The target is a DUF4873 domain-containing protein from Streptomyces.

Target sequence: MNDDEVYDGPASLTVAGVAQEARVRLAGRIDPIDGKYHWQGTVVAASSPEKLSGGLAVSVTIGSRTAEGRLAEQTPWGSYSITGVGAPPFDQAELD

Starting antibody Fv, with heavy and light chains each numbered sequentially: VH: QVQLVQSGSELKKPGASVKVSCKASEYTFNDYDMNWVKQAPGQGFEWMGWIDTVIGEPTYAQGFTGRFVFSLDTSVSTAYLQISSLKAEDTATYYCANAKSVSKDYWGQGTTVTVSS VL: DVVMTQTPPSLPVNPGEPASISCRSSQSLVNSNGNNQLHWYLQKPGQSPQLLIYKGSKLASGVPDRFSGSGSGTDFTLKISWVEAEDVGVYFCSQGVGEPPTFGGGTKLEIK

Every structure and outcome described here is computed, and none rests on a binding measurement.

## Step 1: Heavy position 57

The substitution heavy E57R, in CDR-H2, gives a predicted loss. The glutamate lies near the like charge of target D8 and hydrogen-bonds through its backbone to target R25. Arginine keeps that bond, packs against D8 and forms a salt bridge with it. These favorable-looking contacts do not explain the loss, and the starting design remains the reference.

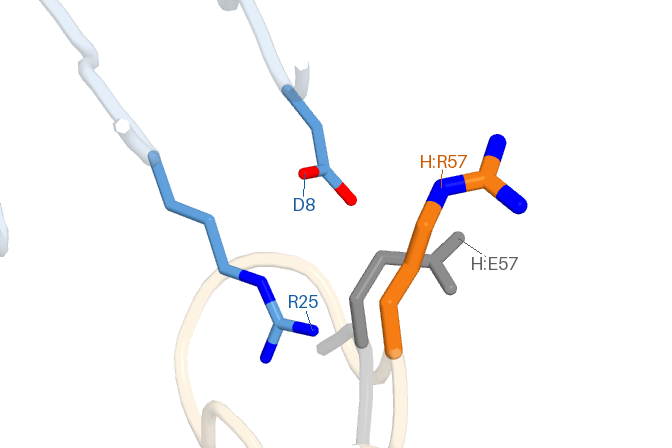
Heavy E57R beside target D8 and R25, with the old side chain gray, the new one orange and target residues blue. Here and below, any dashes link polar atoms that lie close in one sampled model; the text counts only contacts that most of the models share.

## Step 2: Heavy position 59

With heavy T59V, also in CDR-H2, predicted affinity is about the same. Valine resembles threonine in shape but lacks its hydroxyl, so the hydrogen bond to target R25 gives way to a glancing contact with target V44. That bond appears to be worth little, and threonine stays.

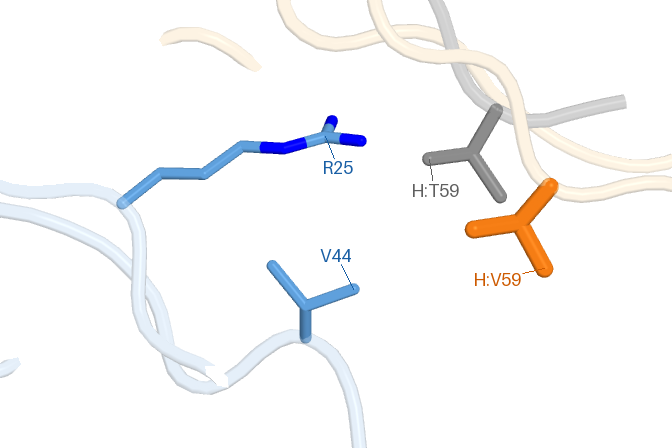
Heavy T59V with target R25 and V44.

## Step 3: Three loops together

Heavy N35V, heavy V102L and light N31Q together are far inferior by the score, and are discarded. In the reference, heavy N35 lies against target W77, heavy V102 meets target E73, and light N31 hydrogen-bonds to target Q74. All three thus grip one target loop. The variant cannot be placed reliably on the target, so its contacts are unknown and no single substitution can be blamed.

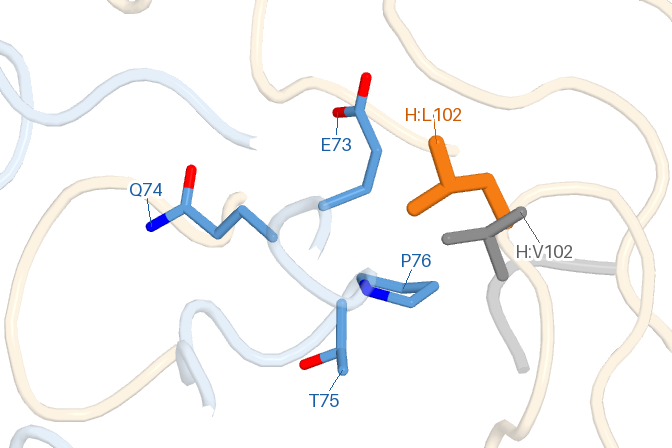
Heavy V102L beside target E73, Q74, T75 and P76.

## Step 4: Light position 32

Light S32G, in CDR-L1, brings a predicted gain and is carried forward. Serine hydrogen-bonds to the backbone of target L52 and rests against target S53. Glycine uses its own backbone to bond with the backbones of target E50 and L52, and with S53. Removing the side chain probably lets the two main chains fit more closely. Elsewhere, heavy D33 gains a hydrogen bond to target S79, and heavy D52 a salt bridge to target R25.

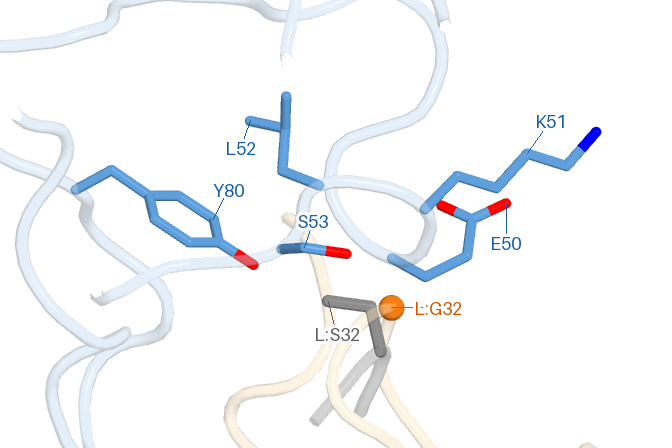
Light S32G with target E50, K51, L52, S53 and Y80.

## Step 5: Heavy position 105

Heavy D105V, in CDR-H3, leaves the score essentially level and is not kept. Aspartate only brushes target W77, whereas valine packs against target P76, a suitable nonpolar partner. However, heavy W50 loses its packing with target V44, and light F103 with W77, which may cancel the benefit.

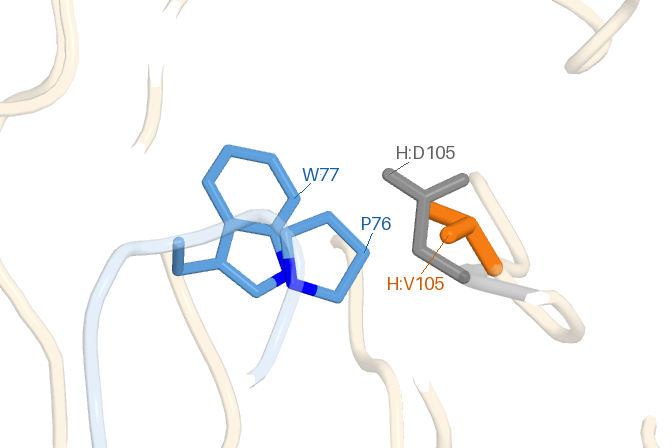
Heavy D105V next to target P76 and W77.

## Step 6: Light positions 39, 96 and 97

A large predicted loss follows from light H39Y, G96L and V97P, and the reference stands. Light H39 normally lies against target P76, while light G96 and V97 hydrogen-bond through their backbones to target Q74, with V97 also touching target E50. Added bulk could crowd this site, and proline restricts the backbone. These remain guesses, because the variant yields no dependable model of the complex.

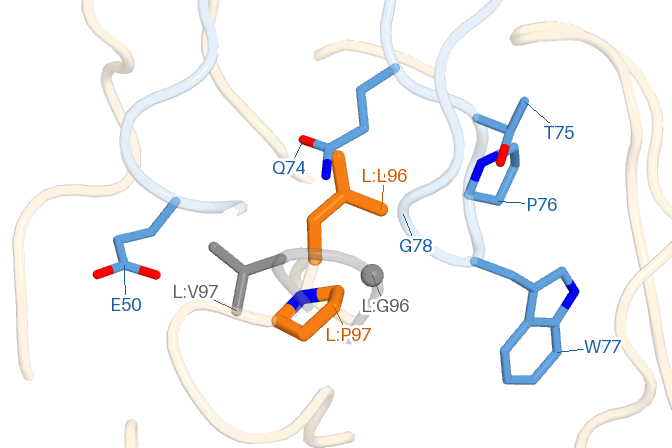
Light G96L and V97P with target E50, Q74, T75, P76, W77 and G78.

## Step 7: Substitutions in both chains

Combining heavy D105V with light Q37M and E99R raises predicted affinity, and all three enter the reference. Heavy V105 again meets target P76. In CDR-L1, methionine keeps the glutamine's packing against target Q74 but gives up its hydrogen bonds to Q74 and the target T75 backbone. In CDR-L3, arginine reaches target S79, where glutamate had no lasting contact.

The bond from heavy D33 to S79 and the packing of light F103 on target W77 disappear. Since heavy D105V was neutral alone, the light-chain substitutions probably contribute, but their shares cannot be separated.

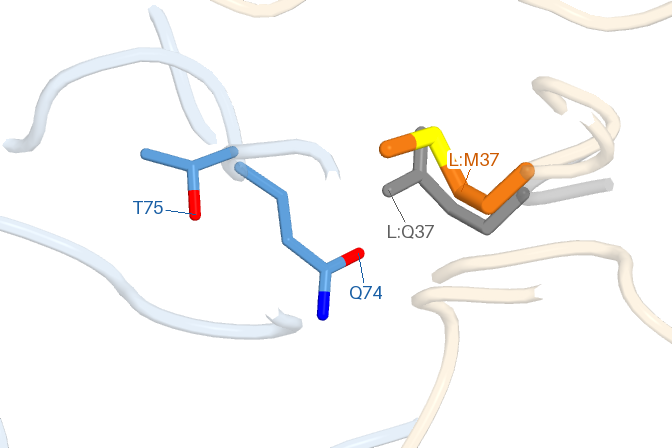
Light Q37M beside target Q74 and T75.

## Step 8: Arginine at heavy 57

On this reference, heavy E57R makes no appreciable predicted difference and is set aside. Arginine again forms a salt bridge with target D8 and keeps the backbone bond to target R25, but it also approaches the positive target R23. Attraction and repulsion may offset each other on this mixed patch. The contrast with step 1 shows that a substitution's effect can depend on its background.

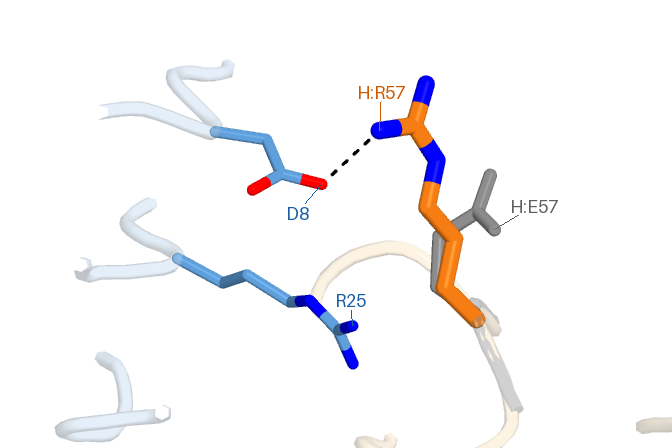
Heavy E57R with target D8 and R25.

## Step 9: Glutamine at heavy 57

Heavy E57Q is level with the reference by the score, so glutamate stays. Glutamine preserves both the backbone hydrogen bond and the packing with target R25. Removing the charge while keeping the shape changes little, which suggests that the negative charge is dispensable.

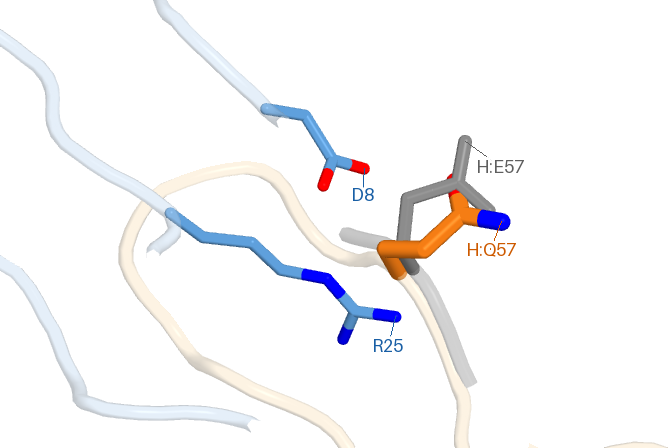
Heavy E57Q with target D8 and R25.

## Step 10: Light position 37

Predicted affinity is much lower with light M37P, and methionine is retained. Proline hardly reaches target Q74, against which methionine packs. Light N31 also loses its hydrogen bond to Q74, and light G32 its bonds to target L52 and S53. A few contacts form, including light N33 with S53, but the pattern suggests that the rigid proline shifts CDR-L1 as a whole.

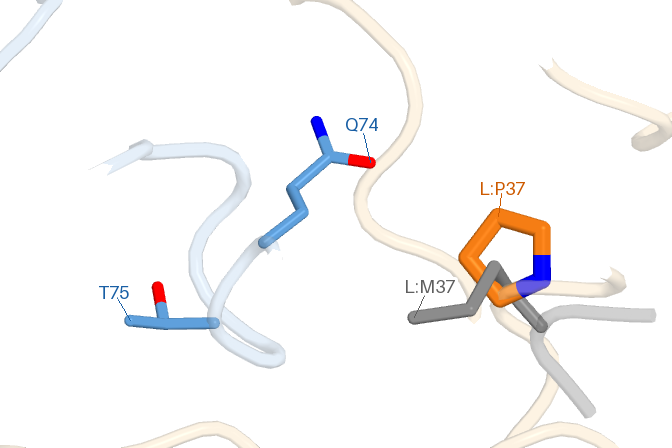
Light M37P beside target Q74 and T75.

## Step 11: Heavy 57 with light 30 and 100

Heavy E57R with light V30L and P100S is superior by the score, and the trio is carried forward. The arginine pairs with target D8 and keeps the backbone bond and packing with target R25, despite their like charges. Neither light position holds a steady target contact before or after.

New contacts join heavy V54 to target G41, the heavy N98 backbone to target W77, and light R99 to target T42. Because E57R alone was neutral on the same reference, the light-chain substitutions may help indirectly, perhaps by adjusting their loops.

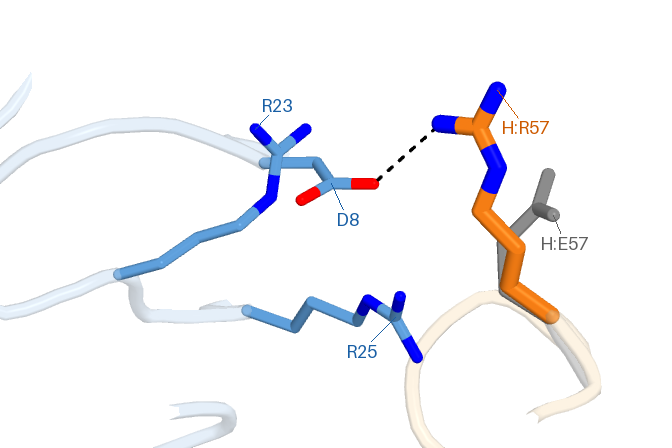
Heavy E57R among target D8, R23 and R25.

## Step 12: Heavy 53 with light 31 and 99

The set of heavy T53L, light N31S and light R99Y produces a large predicted loss and is dropped. Heavy 53 stays out of steady contact. The shorter serine at light 31 loses the hydrogen bond to target Q74. Tyrosine at light 99 lies against target V44, A45, G78 and S79, but lacks arginine's bonds to target T42 and the V43 backbone.

Although other contacts form, heavy D52 loses its salt bridge to target R25, and heavy V37 leaves target W77. The new packing seems a poor exchange, but no one substitution is isolated.

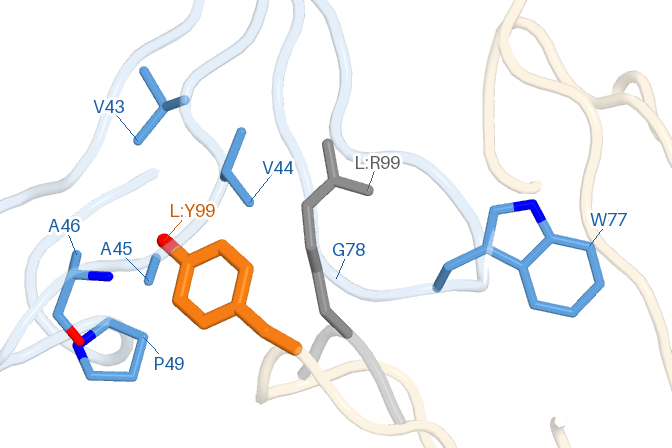
Light R99Y with target V43, V44, A45, A46, P49, W77 and G78.

## Step 13: Light position 99

Light R99Q alone is inferior by the score, so arginine stays. Glutamine hydrogen-bonds to the backbones of target V43, V44 and A46 and packs against target A45 and P49. It gives up target T42 and S79, however, and among shifts elsewhere heavy N98 loses its bond to target W77. Arginine's reach or charge may matter more than the added backbone bonds.

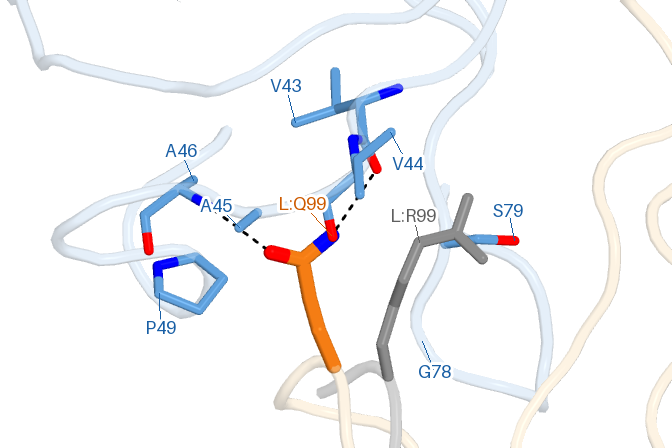
Light R99Q with target V43, V44, A45, A46, P49, G78 and S79.

## Step 14: Light position 96

With light G96S, predicted affinity falls steeply, and glycine is kept. Serine retains the backbone bond to target Q74, adds a bond to the target T75 backbone and touches target P76. Meanwhile heavy V54 loses its packing against target L26, A27 and G41. Even a small side chain may be too much here, nudging the antibody out of position despite its local contacts.

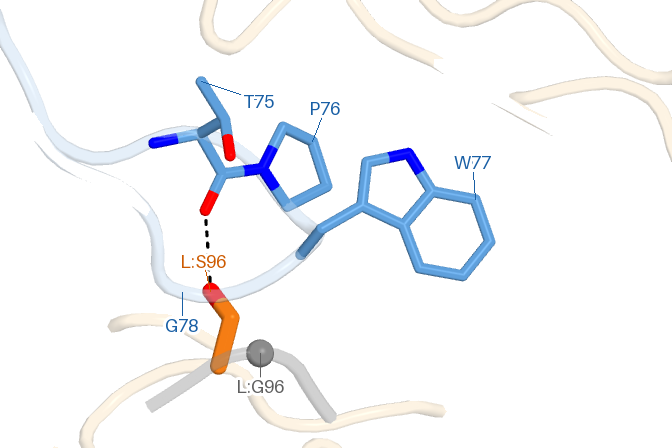
Light G96S beside target T75, P76, W77 and G78.

## Step 15: Lysine at heavy 57

Heavy R57K gives neither a clear predicted gain nor a loss, and the reference is unchanged. Lysine keeps the salt bridge to target D8 and the backbone bond and packing with target R25, while lying near the like charges of both R25 and target R23. Either basic side chain seems to serve.

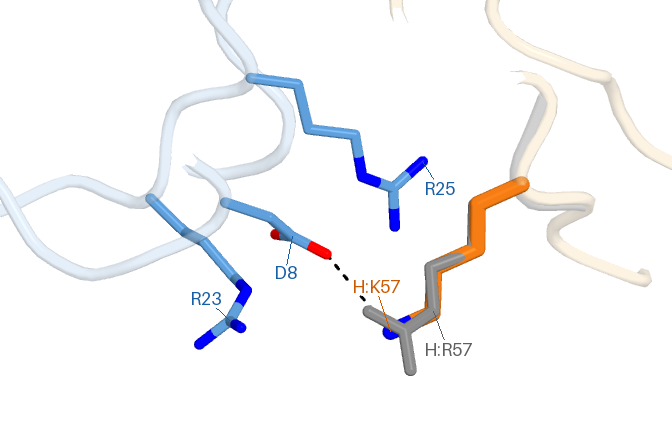
Heavy R57K among target D8, R23 and R25.

## Step 16: Heavy 52 and 102 with light 31

Together, heavy D52S, heavy V102G and light N31G lower predicted affinity, and none is kept. Each shortens a side chain and removes an interaction: the salt bridge from heavy 52 to target R25, the packing of heavy 102 against target P76, and the hydrogen bond from light 31 to target Q74. Light G32 also loses its bonds to target L52 and S53. Any of these could contribute, and new heavy-chain contacts with target D8 and R25 apparently do not compensate.

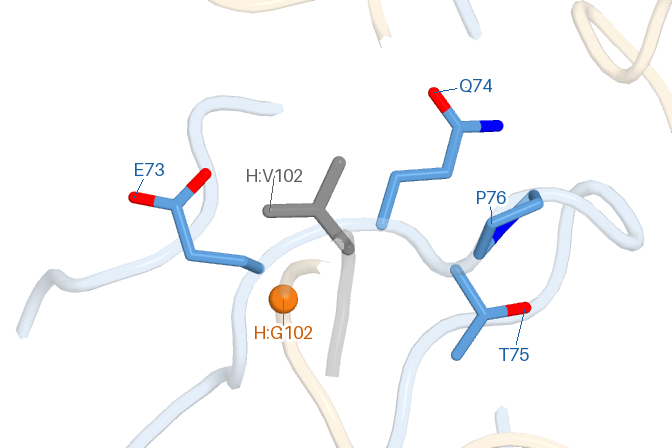
Heavy V102G beside target E73, Q74, T75 and P76.

## Step 17: Histidine at heavy 59

Heavy T59H yields a predicted gain and is adopted. Threonine by now only grazes target R25, and histidine only grazes target V44. Light V97 gains packing against target E50, while heavy W50 loses target T42 and heavy V54 loses target L26 and A27. The contacts offer no clear explanation, particularly as valine also brushed V44 in step 2 without benefit.

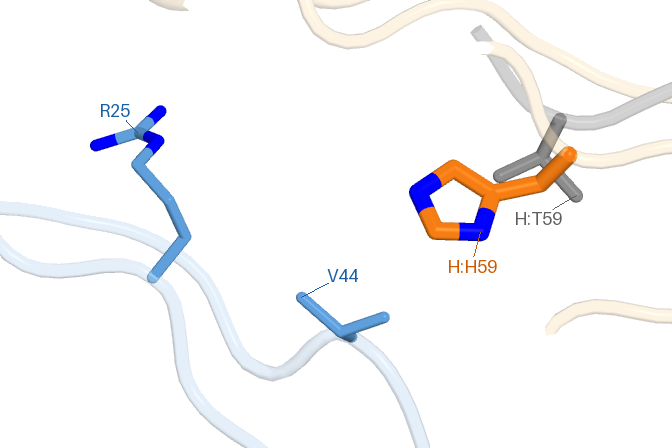
Heavy T59H with target R25 and V44.

## What this target wants from a binder

The design from step 17 is the best overall, far superior to the start by the score and with a confidently modelled interface. It carries heavy E57R, T59H and D105V, and light V30L, S32G, Q37M, E99R and P100S.

Final sequences: VH: QVQLVQSGSELKKPGASVKVSCKASEYTFNDYDMNWVKQAPGQGFEWMGWIDTVIGRPHYAQGFTGRFVFSLDTSVSTAYLQISSLKAEDTATYYCANAKSVSKVYWGQGTTVTVSS VL: DVVMTQTPPSLPVNPGEPASISCRSSQSLLNGNGNNMLHWYLQKPGQSPQLLIYKGSKLASGVPDRFSGSGSGTDFTLKISWVEAEDVGVYFCSQGVGRSPTFGGGTKLEIK

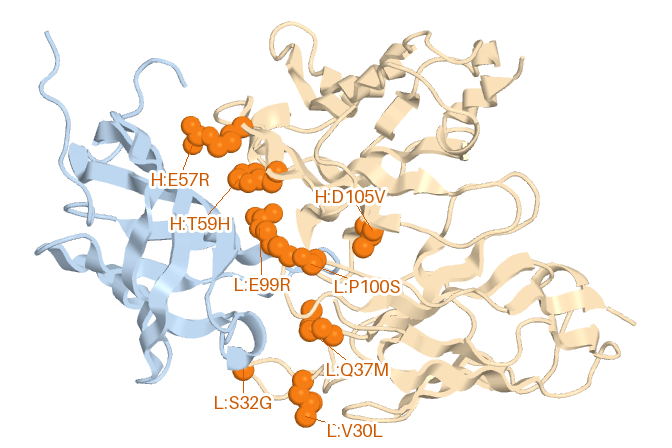
The final complex, with the target pale blue, the binder pale orange and side chains that differ from the start as orange spheres.

The predictions favor a close fit around the target loop from E73 to W77. Target W77 sits in a largely nonpolar pocket formed by heavy N35, V37, W47, A97, V105 and W107 and light P101. Heavy V102, heavy V105 and light H39 pack against target P76, and light K55 pairs with target E73. Target Q74 takes hydrogen bonds from light N31 and the backbones of light G96 and V97, with packing from light M37.

Single substitutions favor glycine over serine at light 32 and 96, arginine over glutamine at light 99, and histidine over threonine at heavy 59. Heavy D52 supplies an acidic partner for target R25, though it is never tested alone. Heavy 57 is fairly tolerant, and its salt bridge to target D8 brings no predicted gain by itself.

The predictions argue against proline at light 37, a side chain at light 96, and changing several residues around the target loop at once where they already fit, as in the sets that replace light N31. An added contact is most promising when it leaves the rest of the interface in place.